A tryptophan, the bulkiest residue at the site, sat on a helix of the target, cytochrome b-c1 complex subunit 7 from Neurospora crassa. The site also took in other helical stretches and a loop carrying a serine and adjacent glutamates. The binder was a helical minibinder of 93 residues. All structures and outcomes here were computed rather than measured, so they are only a model's predictions of binding.

Target sequence: SAPSLVQAVAKRGWLNKMLKPVSNWYINAAGYRQMGLRADDLISEENETVLAALQRLSPKESYDRIYRIRRATQLSLTHKLLPKNEWTTQEEDVPYLRPLIDQIEAEAAEKDALDTLAVVKN

Starting binder: SETIRLARLAINAQGDDERVRRLSRRLVAAIRRERTGSDSPPAVLARHIEKAAERYLRATRPPDEFRTKWSMLLFILLYLKAVEAEEAARRAQ

Co-folded model of the target and the binder:
Amino acid sequence: SAPSLVQAVAKRGWLNKMLKPVSNWYINAAGYRQMGLRADDLISEENETVLAALQRLSPKESYDRIYRIRRATQLSLTHKLLPKNEWTTQEEDVPYLRPLIDQIEAEAAEKDALDTLAVVKN
Amino acid sequence: SETIRLARLAINAQGDDERVRRLSRRLVAAIRRERTGSDSPPAVLARHIEKAAERYLRATRPPDEFRTKWSMLLFILLYLKAVEAEEAARRAQ
Repeated sequence: SAPSLVQAVAKRGWLNKMLKPVSNWYINAAGYRQMGLRADDLISEENETVLAALQRLSPKESYDRIYRIRRATQLSLTHKLLPKNEWTTQEEDVPYLRPLIDQIEAEAAEKDALDTLAVVKN
Repeated sequence: SETIRLARLAINAQGDDERVRRLSRRLVAAIRRERTGSDSPPAVLARHIEKAAERYLRATRPPDEFRTKWSMLLFILLYLKAVEAEEAARRAQ
């Protein structure tokens, strides 16, 4: 059945206002693991905070992330999935990027608080 | 739509960097022309493609160009999956 108008509006606005960079993978969320992706691979490089987080990855982590994305892209081109034994497991689906984003956001908030205090004093 | 057509062409051209770059420019233009105020998954993902493509087109260093290209291609993939899912849902109704 169709969702109510109130529910549809609330869901739409909430998705737009939430800081959920991967919100639109929701329609096919189980599918990302079938292509060998992790949830954090889907975080959009939409702002400087995410870009800074990516720079904090080790060279191996950065290479492995790009490898997973390349592989998923190639699977999509052929309309294929990985064999089931190669699907991303729950244990492999480690939130490797979100913690770095949170850390950088916390650092930025602290800096903004200090800068605001300095401006007010002057 | 022209955005869907160009998205498919761009992801299929991934072995040809110059063609991907040309298609990326055309894809950004198409996204801007076809932009709506919609919050549908395809519309949101199209905006992500636009931002990622701009970063790719601005990249001047080879490692940055490589990374931003694959990030853009990921969002093109997600966009096409969202379009397919919406079409499938519409047909099931």

The starting design, which the model could not place on the target with confidence, served as the first lead. Each variant was built on the current lead and compared with it.

Variant 1 was Pro41Asn, in helix 3 of the binder, where the proline had no contacts that could be trusted. Predicted binding stayed just as poor, and the swap was dropped. Asparagine allows the backbone more freedom than proline, but any such effect left the binder's placement uncertain.

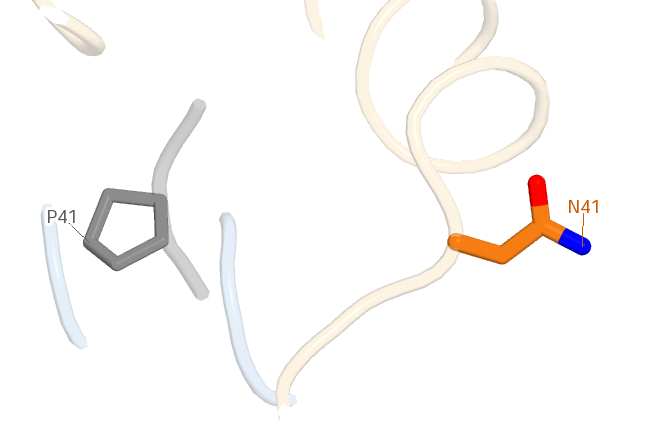
Pro41Asn, with the old binder laid onto the new pose and no target residue near enough to draw; close-ups show the old side chain in gray, the new one in orange and target residues in blue. The close-ups each come from a single predicted structure, whose polar contacts are dashed; only those that persist from model to model count as bonds in the text.

Variant 2, Asn12Ala/His48Ile, replaced polar residues in binder helices 1 and 3 with nonpolar ones; neither original had an assignable partner. The model saw neither gain nor loss, and the start remained the current lead. With the new complex equally uncertain, the result said little about either position.

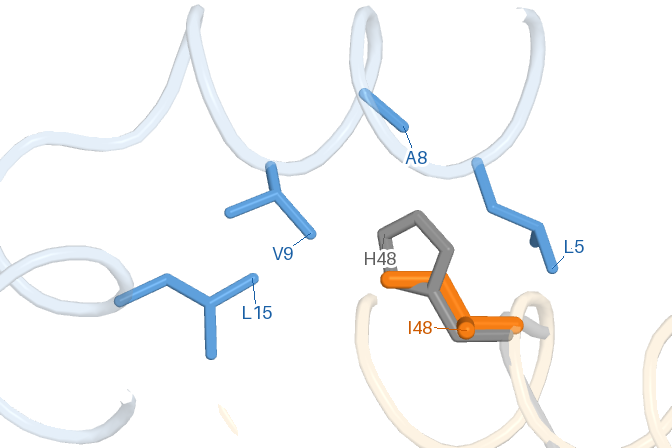
His48Ile, with the old binder overlaid on the new pose, near target Leu5, Ala8, Val9 and Leu15.

Variant 3 made the swap Ile11Leu in binder helix 1, where the isoleucine had no dependable contacts. By the model, it was no more likely to bind, and it was set aside. Leucine is the same size as isoleucine, and moving the branch point was apparently too little to settle the binder.

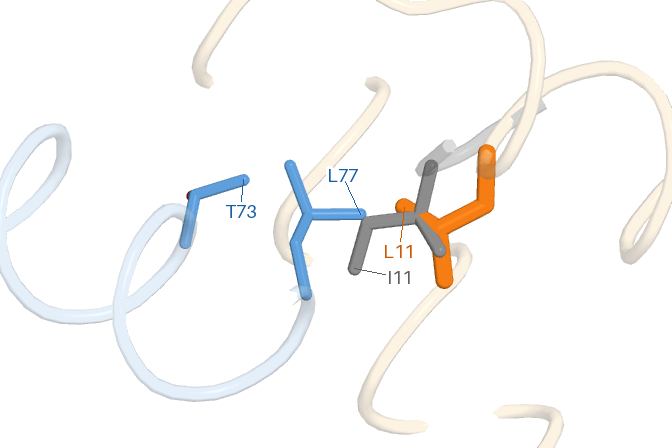
Ile11Leu beside target Thr73 and Leu77.

In variant 4, Leu73Asn put a polar amide into binder helix 4 in place of a leucine with no defined target partner. The prediction was as poor as before, so the leucine stayed. No reliable arrangement emerged from which to judge the asparagine.

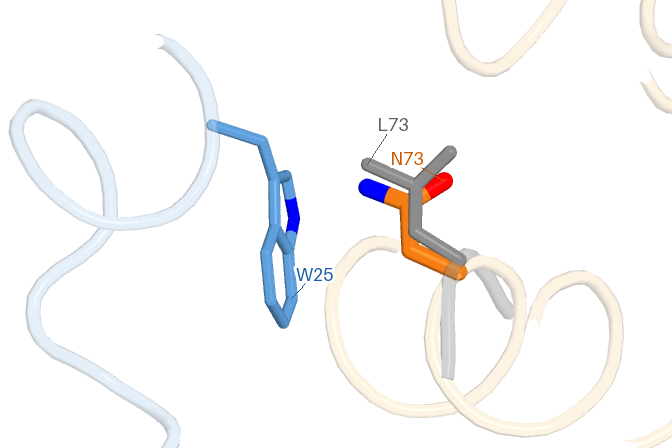
Leu73Asn and target Trp25, with the old binder superimposed on the new pose.

Variant 5, Arg55Thr, exchanged a long, positive side chain in binder helix 3, its contacts undetermined, for a short, neutral one. Expected affinity did not move, and the swap was not kept. The docking remained too doubtful to support a chemical explanation.

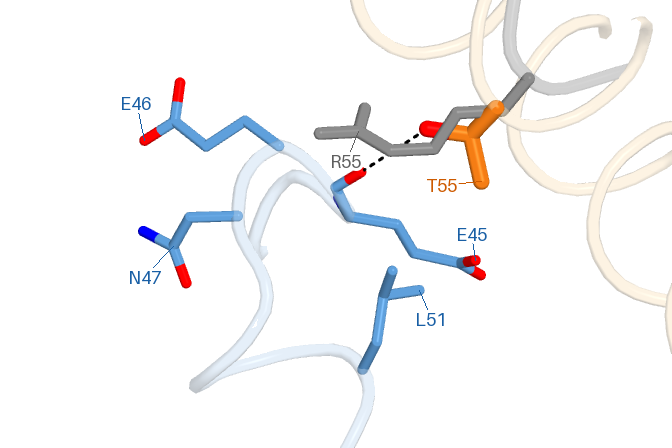
Arg55Thr with target Glu45, Glu46, Asn47 and Leu51.

Variant 6 was Ile11Phe, again at the helix 1 isoleucine that lacked dependable contacts. The modelled interface improved, and this variant became the current lead. The binder now had a defined position, with its Phe11 resting against Thr73, Ser76 and Leu77 on a target helix. Since leucine had made no difference here, hydrophobicity alone seemed insufficient; the larger, flat ring probably covered this surface as neither aliphatic side chain could.

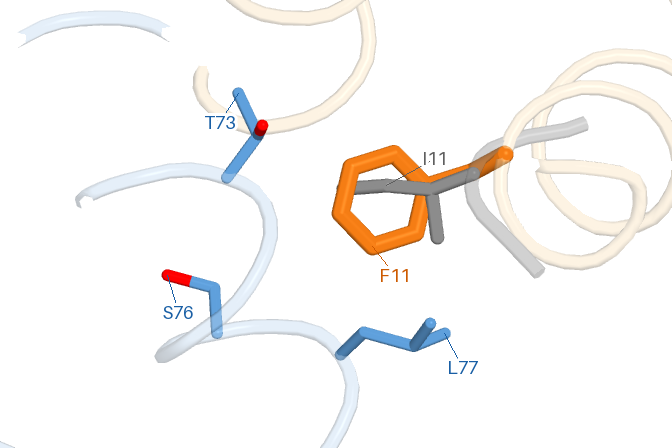
Ile11Phe with target Thr73, Ser76 and Leu77.

Variant 7 combined Val44Ile/Trp70Ala. Binder Val44, in helix 3, made no consistent target contact, while Trp70, in helix 4, lay against target Arg70 and Thr73. The predicted loss was large, and both swaps were discarded. The model could no longer dock the binder reliably. Cutting a broad indole down to a methyl group was the likelier cause, although neither swap was tested alone.

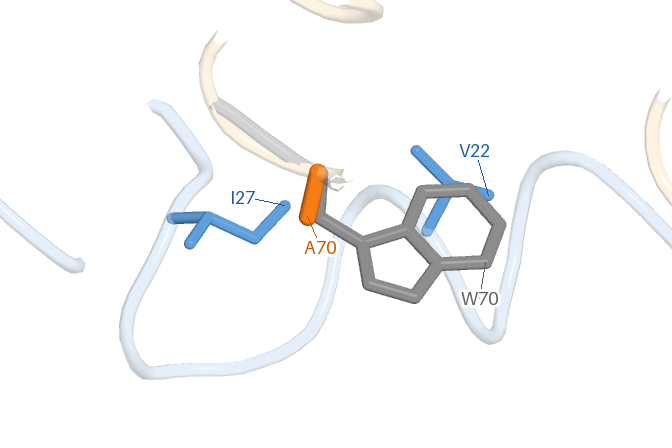
Trp70Ala, with the old binder laid onto the new pose, near target Val22 and Ile27.

Variant 8, Arg67Tyr, changed a binder helix 4 arginine that formed a salt bridge with target Glu45 and leaned on target Ile66. This swap was expected to reduce affinity sharply, so the current lead stood. No trustworthy contacts remained. Tyrosine offers packing surface, but it presumably could not stand in for a flexible, positive side chain beside the acidic loop.

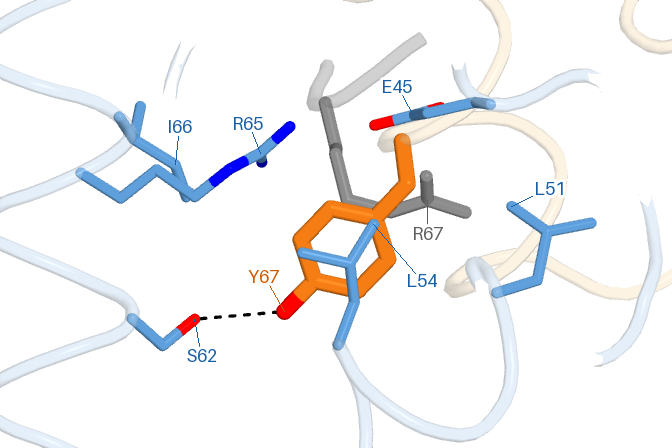
Arg67Tyr among target residues including Glu45, Leu51, Arg65 and Ile66.

Variant 9 carried Leu45Val/His48Leu in binder helix 3. Leu45 had no lasting contact with the target, whereas His48 hydrogen-bonded to target Ser44 and packed against both it and Glu46. The modelled interface deteriorated badly, and neither swap went forward. The binder's placement became uncertain again, plausibly because a leucine side chain cannot hydrogen-bond to that polar loop. Valine, a poorer helix former than leucine, may also have contributed.

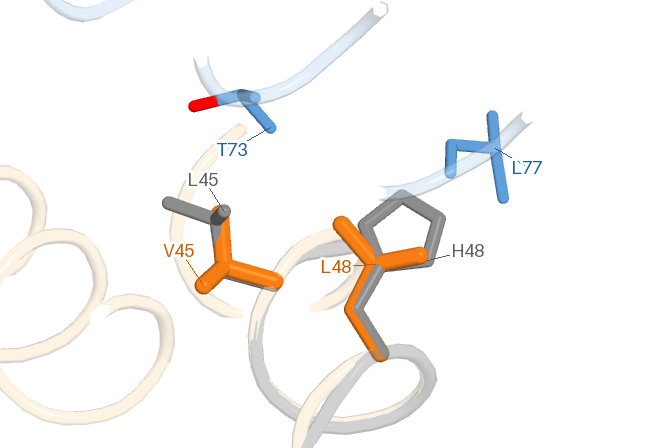
Leu45Val/His48Leu, with the old binder overlaid on the new pose, and target Thr73 and Leu77.

Variant 10 introduced Gly15Glu in the binder loop after helix 1, where the glycine had no regular partner on the target. A predicted gain made this the current lead, now carrying Ile11Phe/Gly15Glu. Glu15 formed a salt bridge with target Arg70 and a hydrogen bond with target Gln74, and nearby binder Gln14 gained a hydrogen bond to the backbone of target Thr73. Farther away, binder Pro41 shifted from target Pro21 to Trp25, which binder Lys81 no longer touched. The benefit probably came from a carboxylate reaching polar partners that glycine could not.

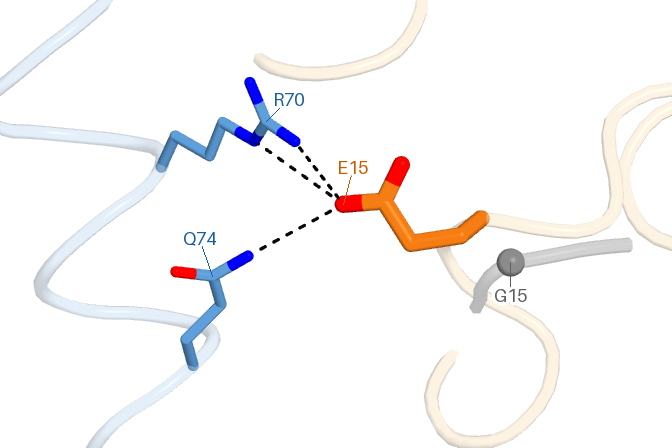
Gly15Glu with target Arg70 and Gln74.

Variant 11, Arg67Asp, reversed the charge of the helix 4 arginine, which in this lead rested on target Ile66 without a steady salt bridge. The model rated it far less likely to bind, and the arginine was retained. The complex lost its defined arrangement. Aspartate was probably too short to preserve the packing, and its charge may have been unwelcome near target Glu45.

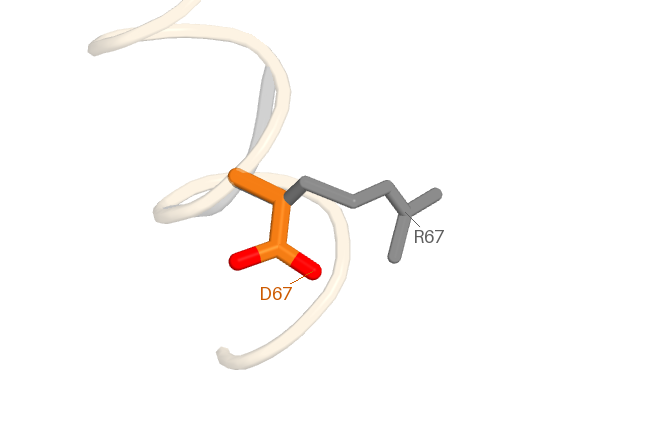
Arg67Asp, with the old binder superimposed on the new pose and no target residue close enough to show.

Variant 12 paired Pro41His/Arg67Phe, replacing binder residues that touched target Trp25 and Ile66, respectively. A steep predicted loss followed, leaving the current lead in place. Neither new side chain could be assigned contacts. The swaps were not separated, but the outcome matched those for tyrosine and aspartate at position 67, suggesting that arginine's combination of reach and positive charge mattered.

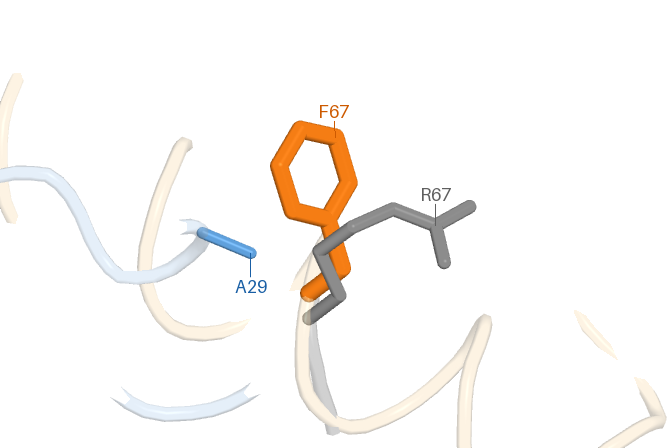
Arg67Phe, with the old binder laid onto the new pose, near target Ala29.

Variant 13 tested Asn12Ala alone, shortening a binder helix 1 residue that sat against target Leu77. It was expected to reduce affinity and was not carried forward. Ala12 only grazed Leu77, binder Phe11 lost target Ser76, and binder Arg55 lost a salt bridge with target Glu48. Binder Pro41 left target Trp25 for Lys17 and Pro21, while binder Val44 met target Trp14. These scattered changes suggested that the asparagine's bulk had helped set how the whole binder sat.

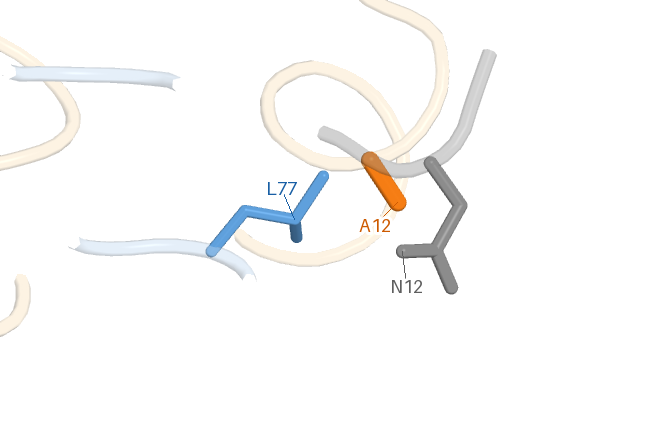
Asn12Ala beside target Leu77.

Variant 14 was Val44Arg/Leu77Met. In the current lead, binder Val44 in helix 3 touched target Val22, and binder Leu77 in helix 4 touched target Thr73 and Ser76. The modelled interface improved greatly, and both swaps were kept. Met77 preserved the leucine's contacts and also reached target Met35, whereas Arg44 merely brushed target Pro21. The longer, more flexible methionine may have filled the space better, and arginine may have suited the edge of the interface, but neither could be credited separately.

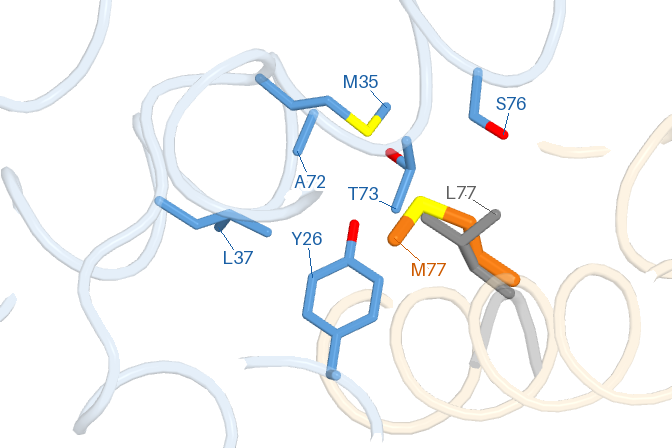
Leu77Met among target residues including Tyr26, Met35, Thr73 and Ser76.

The best design overall was variant 14, which carried Ile11Phe/Gly15Glu/Val44Arg/Leu77Met. Its interface was confidently predicted, and by the model it was far more likely to bind than the start.

Final binder: SETIRLARLAFNAQEDDERVRRLSRRLVAAIRRERTGSDSPPARLARHIEKAAERYLRATRPPDEFRTKWSMLLFIMLYLKAVEAEEAARRAQ

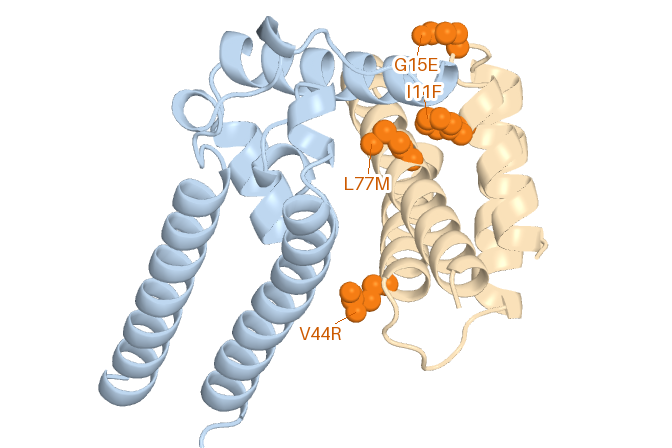
The whole final complex, with the target in pale blue, the binder in pale orange and the side chains that differ from the start as orange spheres.

Along the target helix running from Ile66 to Leu77, the predictions favored broad packing surfaces with polar partners beside them. Binder position 11 did best with an aromatic ring, position 12 with asparagine over alanine, and position 15 with an acidic side chain reaching target Arg70 and Gln74. Binder Trp70 and Met77 covered the same helix, though the evidence for each came from paired swaps. Binder Phe66, Leu74 and Leu78 added hydrophobic packing but were never varied.

At the target's Ser44 to Glu46 loop, the favored design offered positive charge and hydrogen bonds. Binder Arg67, paired with target Glu45 in the final model, had the strongest support, and binder His48, Arg55 and Ser71 supplied hydrogen bonds. The predictions argued against aromatic or acidic residues at binder position 67, against trimming position 12 and, less certainly, against a small residue at 70 or a nonpolar one at 48.